The target is a type II toxin-antitoxin mRNA interferase toxin of the RelE/StbE family: MYKLAIKEKLDKKFKKLQKKDKEMLRLIERKVRDILEDPYRFKPLRKPLQNKRRVHIGGSFVLIYEVNEEEKIVTLFDFDHHDNVYKIIPPIF

The starting binder is a 120-residue nanobody: QVQLVETGGGLVQAGGSLRLSCAASGNISSITLLGWFRQAPGKQRELVAAILLLSLIVYADSVKGRFTISRDNTKGSVYLQMNSLKPEDTAVYYCAADVNLSGGRVKRYWGRGTQVTVSS

The two are predicted to dock like this:
């Protein structure tokens, strides 16, 4: 099973969701299980961000992650509404 | 640096129960996985049960319904209640933690393991 890393900003978001919206957190965590079973299951982002992948959570939200195959690490990058994708992905990639 | 210490292994007859405990110490403030793996002789180490992120519990299919993982969030301890044990559950059981490090890095730490032997 891949090792799981999480960006600090996202870790804080998940801790807030545990208090404010446990159902959303449960949906996110189920998708994280799916990612760890097959990290390549979900679509990559479009160029030039194709090293990151996205999975839809509910109808309107997206979890962004990346895979380091050499180290066998899945890194959870950010989670937000799909309209905010540019805010959660640095423009320099 | 993280240290993991397992206790609770031993010899038990089939159908019996054991409870494993793992005490975690050191820099444990950012754990993304805490749980149990096992390794039988001649086999690869496999996941048994883990707590992912804040609350997601996962089990190997072979132990589902018989094993229960739980966590003491205040101590960073994790427990594995093993019921209805079968000879096939015989293995060394390892506590494991994925610890989120600076710079987006993660390291998996292992305990030394505790032997579980289930006799028929």
């Amino acid at each position: 099973m891949y090792k799981l890393a999480i960006k600090e900003k996202l870790d804080k978001k998940f801790k807030k969701l545990q208090k404010k919206d446990k159902e959303m957190l449960r949906l996110i965590e189920r998708k994280v299980r799916d990612i760890l079973e097959d990290p390549y299951r979900f679509k990559p982002l479009r160029k030039p961000l194709q090293n990151k992948r996205r999975v839809h959570i509910g109808g309107s939200f997206v979890l962004i992650y990346e895979v380091n195959e050499e180290e066998k690490i899945v890194t959870l990058f950010d989670f937000d509404h799909h309209d905010n994708v540019y805010k959660i992905i640095p423009p320099i990639f | 640096q993280v240290q993991l210490v397992e206790t609770g292994g031993g010899l038990v007859q089939a159908g019996g129960s054991l409870r494993l405990s793992c005490a975690a110490s050191g820099n444990i403030s950012s754990i993304t996985l805490l749980g149990w793996f096992r390794q039988a002789p001649g086999k690869q180490r496999e996941l048994v049960a883990a707590i992912l992120l804040l609350s997601l519990i996962v089990y190997a299919d072979s132990v589902k319904g018989r094993f229960t993982i739980s966590r003491d969030n205040t101590k960073g301890s994790v427990y594995l209640q093993m019921n209805s044990l079968k000879p096939e559950d015989t293995a060394v059981y390892y506590c494991a933690a994925d610890v989120n490090l600076s710079g987006g890095r993660v390291k998996r730490y292992w305990g030394r393991g505790t032997q579980v032997t289930v006799s028929s």

The site spans the target's N-terminal strand (Lys3 to Ile6) and a helical surface where hydrophobic Phe14, Leu25 and Val32 lie among charged residues such as Asp11, Glu29 and Arg33. All mutations are in the nanobody, which is numbered sequentially rather than by an antibody scheme. Every structure and binding effect here is computed, not measured.

## Step 1: positions 34 and 58

Leucine 34 to isoleucine in CDR1, with valine 58 to isoleucine in CDR2, raises predicted affinity. Position 34 makes no lasting target contact either way, while Ile58, like the valine, rests against target Arg33. Binder Leu52 gains contact with target Val32 and Arg33, so snugger CDR2 packing may be responsible. Both mutations enter the running best.

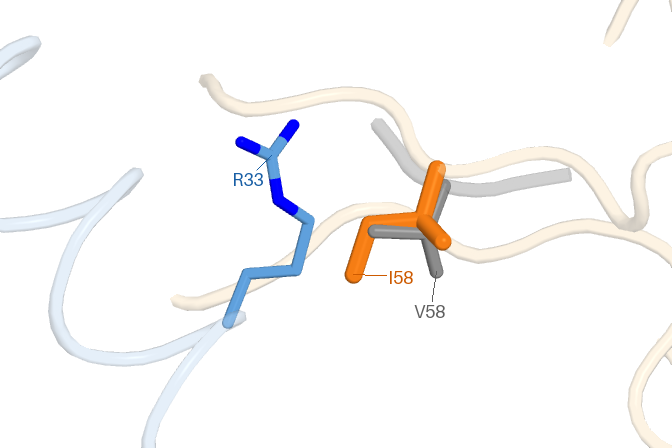
Valine 58 to isoleucine beside target Arg33, with the old side chain gray, the new one orange and target residues blue. Only one of the repeated predictions is pictured each time, with dashes for its possible hydrogen bonds; the text follows the consensus of the predictions, so the two can differ.

## Step 2: positions 52 and 55

With leucine 52 to threonine and serine 55 to asparagine, both in CDR2, predicted affinity falls sharply. Leu52 covers target Val32, Arg33 and Leu36, whereas the smaller threonine meets Leu4 instead. Asn55 loses serine's hydrogen bonds to target Glu29, and the nanobody shifts position. Either loss could matter.

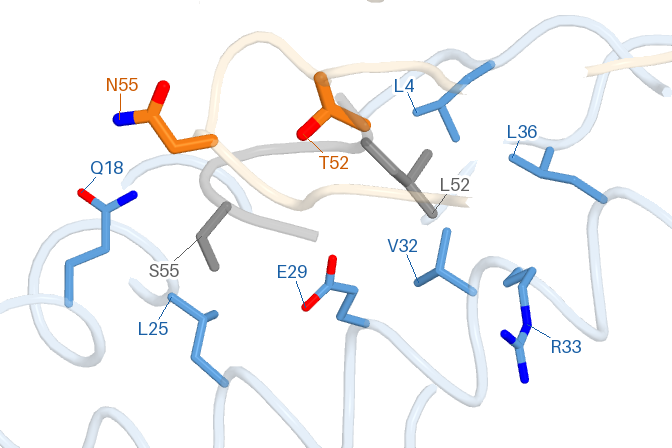
Leucine 52 to threonine and serine 55 to asparagine, with target Leu4, Glu29, Val32, Arg33 and Leu36.

## Step 3: position 54

Changing leucine 54 to tyrosine in CDR2 brings a large fall in predicted affinity. Tyrosine keeps leucine's contacts with target Phe14, Lys15, Gln18 and Leu25 and adds a hydrogen bond to Asp11. However, binder Leu56 loses its backbone hydrogen bond to target Glu29, suggesting that the bulky ring displaces the loop.

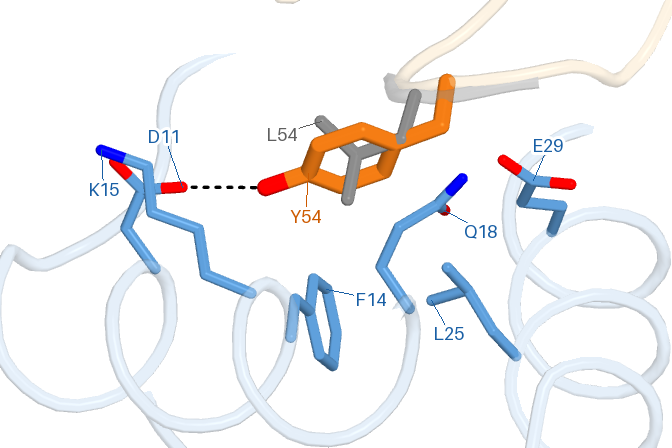
Leucine 54 to tyrosine among target Asp11, Phe14, Lys15, Gln18 and Leu25.

## Step 4: position 30

Predicted affinity rises when CDR1 takes serine 30 to arginine. Serine has no stable contact, but arginine reaches the target's Ile6 backbone with a hydrogen bond, lies against Glu8 and forms a salt bridge with Asp11. A long, positive side chain appears to suit this acidic patch, and it joins the running best.

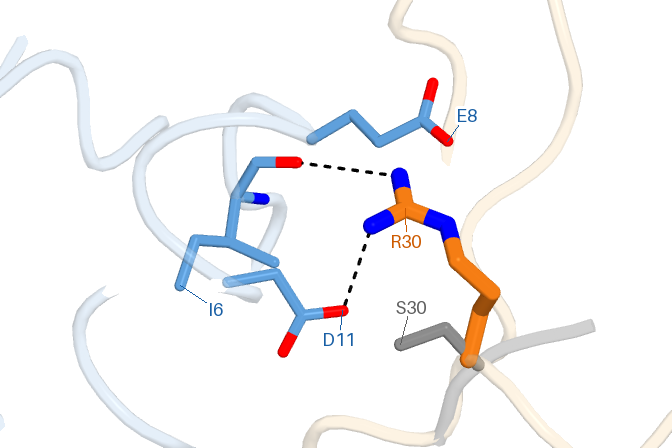
Serine 30 to arginine near target Ile6, Glu8 and Asp11.

## Step 5: position 98

Aspartate 98 to valine in CDR3 sends predicted affinity far down, and the complex can no longer be modelled reliably. Aspartate touches target Lys3 and hydrogen-bonds to the Leu4 backbone. Valine's side chain offers neither charge nor hydrogen bonding, a possible cause.

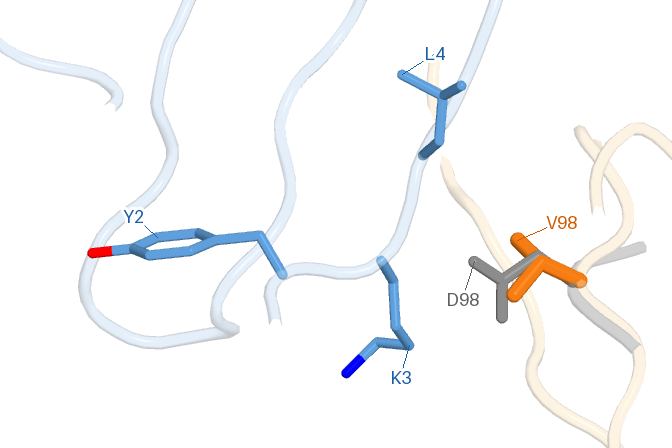
Aspartate 98 to valine, overlaid on the earlier pose beside target Lys3 and Leu4.

## Step 6: positions 33 and 54

Pairing leucine 33 to methionine in CDR1 with leucine 54 to alanine lowers predicted affinity steeply. Position 33 touches target Met1 in both forms. Alanine, though, gives up the packing against target Phe14, Lys15 and Leu25, and binder Arg30 loses its contacts too. The vacated hydrophobic patch is the likelier explanation.

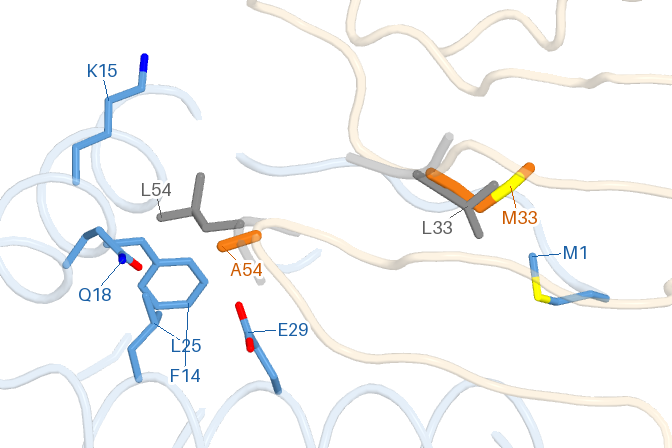
Leucine 33 to methionine and leucine 54 to alanine, with target Met1, Phe14, Lys15 and Leu25.

## Step 7: positions 30 and 54

Arginine 30 to aspartate plus leucine 54 to glutamine gives a much lower predicted affinity. Asp30 loses all of arginine's contacts and may be repelled by the target's acidic patch. Polar Gln54 still reaches target Leu25 and Glu29, but leaves Phe14, Lys15 and Gln18. Both plausibly contribute.

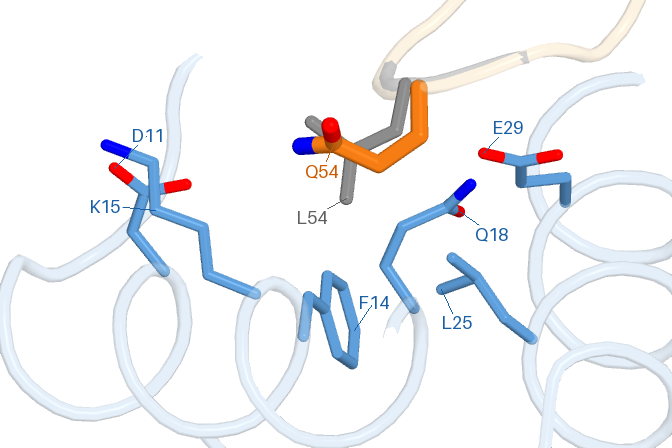
Leucine 54 to glutamine with target Phe14, Lys15, Gln18, Leu25 and Glu29.

## Step 8: positions 54 and 100

After leucine 54 to methionine and, in CDR3, asparagine 100 to tyrosine, predicted affinity falls a long way. Methionine retains most of leucine's contacts, missing target Gln18. Tyr100 trades hydrogen bonds to the target's Leu4 and Ile6 backbone for one to Asp11. Binder Arg30 also lets go of target Ile6 and Glu8, perhaps crowded by the ring.

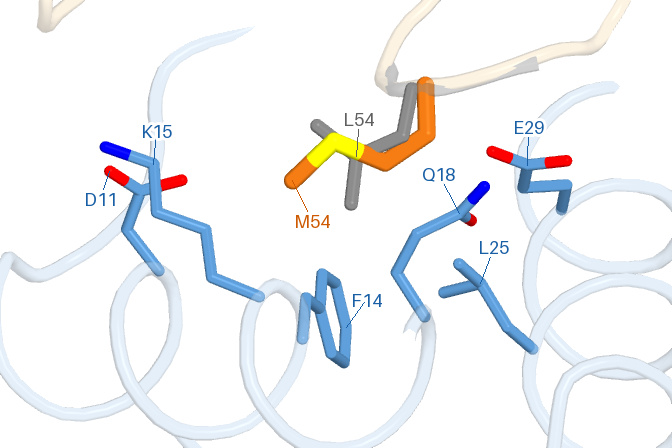
Leucine 54 to methionine with target Phe14, Lys15, Gln18 and Leu25.

## Step 9: positions 56 and 100

Leucine 56 to glutamate in CDR2, together with asparagine 100 to serine, lifts predicted affinity. Glutamate preserves leucine's contacts with target Glu29, Arg30 and Arg33 and adds a salt bridge to Arg33. Ser100 keeps the hydrogen bond to target Ile6 but not Leu4, and binder Arg30 now touches target Asp11 without a salt bridge. The new charge pair may explain the gain, though neither mutation is tested alone. Both carry forward.

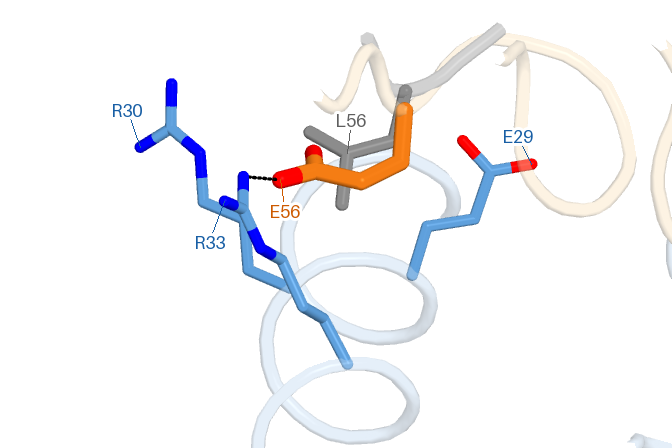
Leucine 56 to glutamate beside target Glu29, Arg30 and Arg33.

## Step 10: positions 32 and 54

Threonine 32 to aspartate in CDR1, combined with leucine 54 to arginine, cuts predicted affinity heavily and leaves the binding geometry uncertain. Thr32 hydrogen-bonds to the target's Leu4 backbone and nestles against Leu4 and Ile6. Both mutations put charge on largely hydrophobic surfaces, which is probably costly.

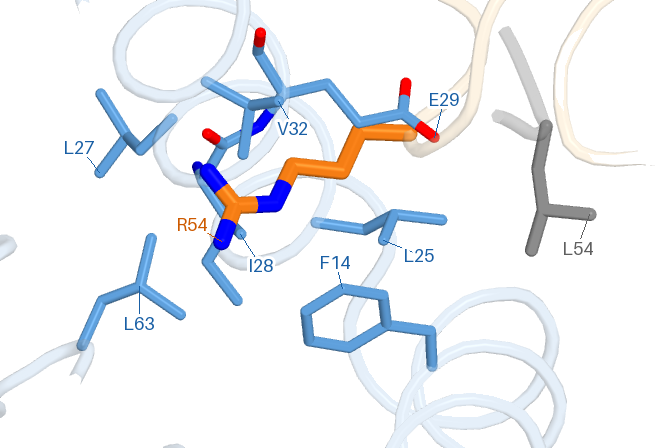
Leucine 54 to arginine, overlaid on the earlier pose near target Phe14, Leu25 and Glu29.

## Step 11: position 106

For valine 106 to tyrosine in CDR3, the fall in predicted affinity is large, and no dependable pose emerges. Valine fits against target Lys3, Ala5 and Ile73, where an aromatic ring may simply lack room.

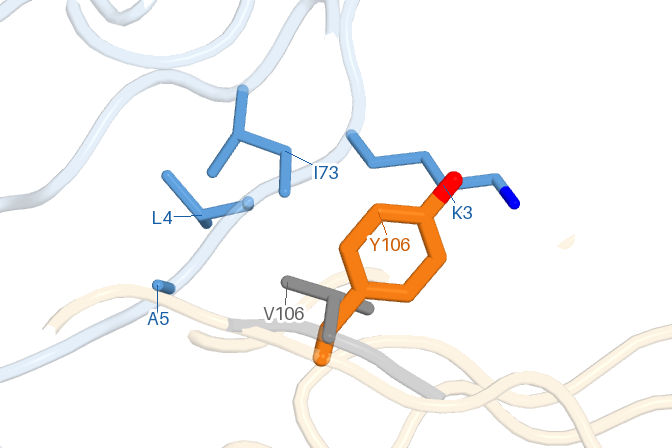
Valine 106 to tyrosine, overlaid on the earlier pose by target Lys3, Ala5 and Ile73.

## Step 12: position 98

Aspartate 98 to glutamate makes predicted affinity plunge, again without a trustworthy model of the complex. Aspartate now only grazes target Lys3, so its contacts do not explain this. Since glutamate keeps the charge and valine stays short, the position may need both features, perhaps to shape CDR3.

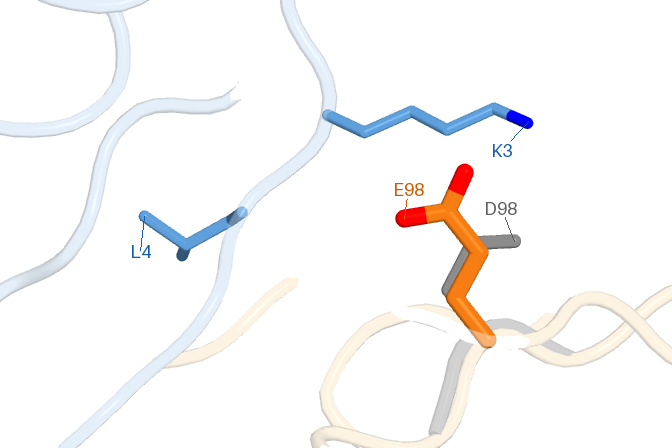
Aspartate 98 to glutamate, overlaid on the earlier pose beside target Lys3 and Leu4.

## Step 13: positions 32 and 100

Predicted affinity falls with threonine 32 to asparagine and serine 100 to threonine. Asn32 reproduces threonine's contacts, and Thr100 keeps the hydrogen bond to target Ile6 but leaves Ala5. Binder Leu53 also loses target Leu4 and Val32, hinting at a looser fit that cannot be assigned to either mutation.

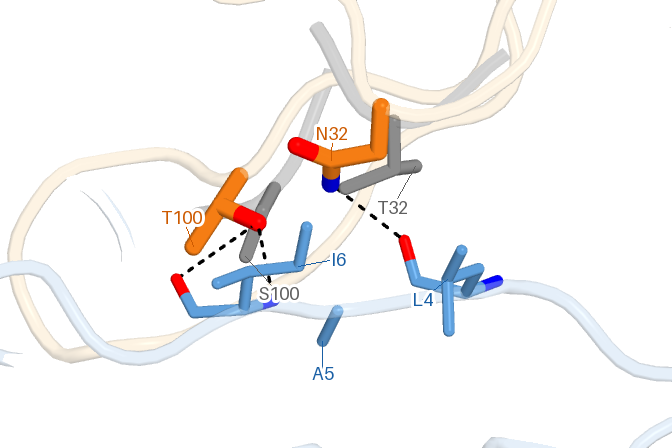
Threonine 32 to asparagine and serine 100 to threonine along target Leu4, Ala5 and Ile6.

## Step 14: position 30

Arginine 30 to threonine reduces predicted affinity. The short, neutral side chain merely brushes target Ile6 and Asp11, losing the backbone hydrogen bond and the contact with Glu8. As in step 4, reach and positive charge seem to count.

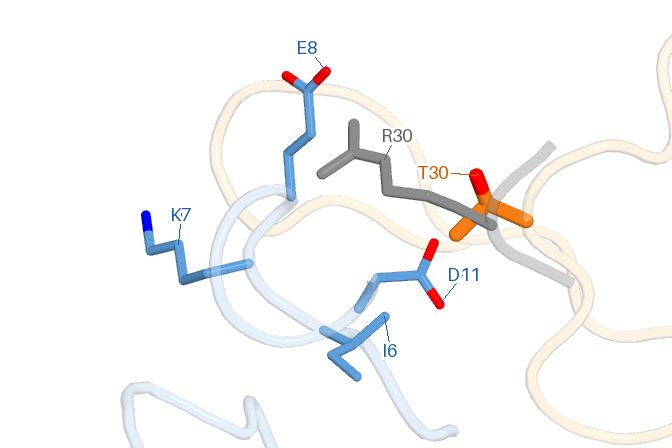
Arginine 30 to threonine near target Ile6, Glu8 and Asp11.

## Step 15: positions 55 and 100

Serine 55 to histidine and serine 100 to leucine together lower predicted affinity. Histidine keeps the hydrogen bonds to target Glu29 and adds contacts with Gln18 and Arg26. Leucine lies against target Ala5 and Ile6, but its side chain cannot bond to the backbone as serine's can. That lost bond, or the added bulk, may outweigh the new contacts.

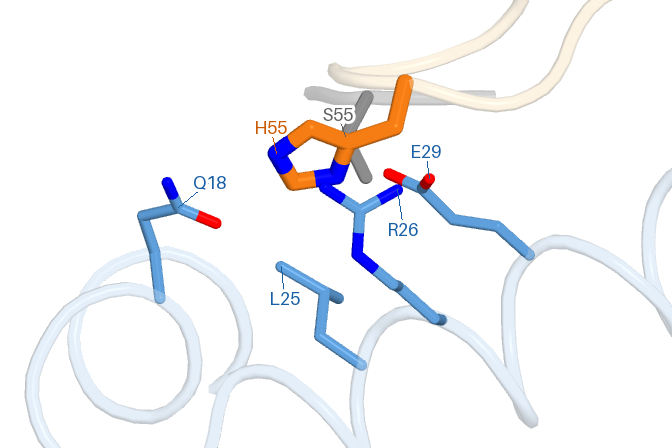
Serine 55 to histidine with target Gln18, Arg26 and Glu29.

## Step 16: positions 28 and 55

Isoleucine 28 to glutamine in CDR1, with serine 55 to threonine, leaves predicted affinity essentially unchanged. Neither residue at 28 engages the target steadily, and threonine retains serine's hydroxyl group and its hydrogen bonds to target Glu29. The running best stays as it is.

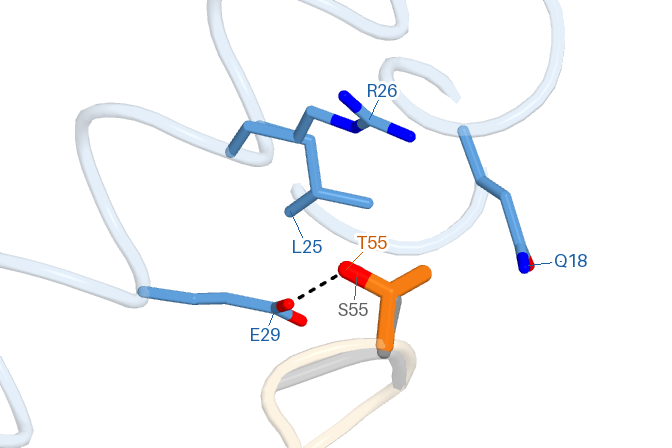
Serine 55 to threonine with target Gln18, Leu25, Arg26 and Glu29.

## Step 17: positions 56 and 58

Glutamate 56 to valine and isoleucine 58 to alanine bring predicted affinity down. Valine keeps the packing but loses the salt bridge to target Arg33, while alanine leaves target Met1 and hardly reaches Arg33. A weaker hold on that arginine is a plausible cause.

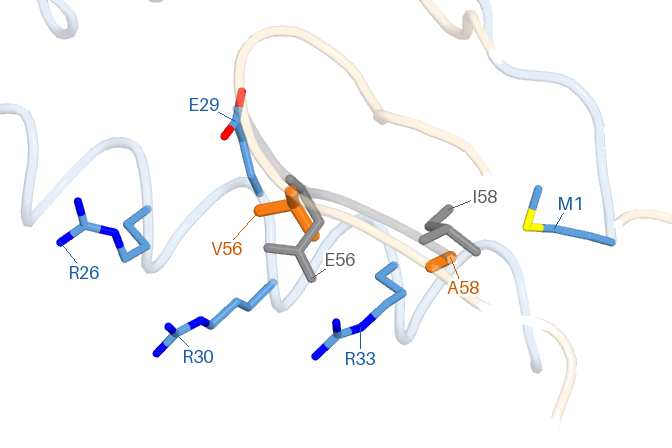
Glutamate 56 to valine and isoleucine 58 to alanine, with target Met1, Glu29, Arg30 and Arg33.

## What the target wants

The best design comes from step 9 and carries Arg30, Ile34, Glu56, Ile58 and Ser100. Its interface is confidently modelled, and its predicted affinity is far above the starting design's.

Final sequence: QVQLVETGGGLVQAGGSLRLSCAASGNISRITLIGWFRQAPGKQRELVAAILLLSEIIYADSVKGRFTISRDNTKGSVYLQMNSLKPEDTAVYYCAADVSLSGGRVKRYWGRGTQVTVSS

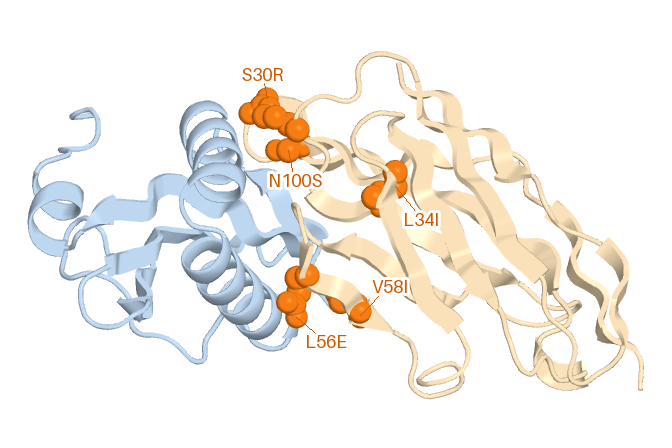
The final complex, target pale blue and binder pale orange, with side chains that differ from the start as orange spheres.

The predictions favor a hydrophobic CDR2 core, with binder Leu52, Leu53 and Leu54 covering the target's helices around Phe14, Leu25 and Val32. Every variant replacing Leu54 fares far worse, though only tyrosine is tested alone. Beside this core, they favor serine or threonine at 55 for target Glu29, and Glu56 and Ile58 around target Arg33.

Along the target's N-terminal strand, the preference is for compact residues: binder Thr32 and Ser100 to hydrogen-bond to the backbone, Val106 for packing, and Asp98 left in place. Binder position 30 is best served by long, positive arginine facing target Glu8 and Asp11.

The predictions argue against tyrosine at 54 or 106, charge on the hydrophobic patches, and trimming side chains that pack. Extra contacts can come at the expense of existing backbone hydrogen bonds, so check what each mutation does to its neighbors.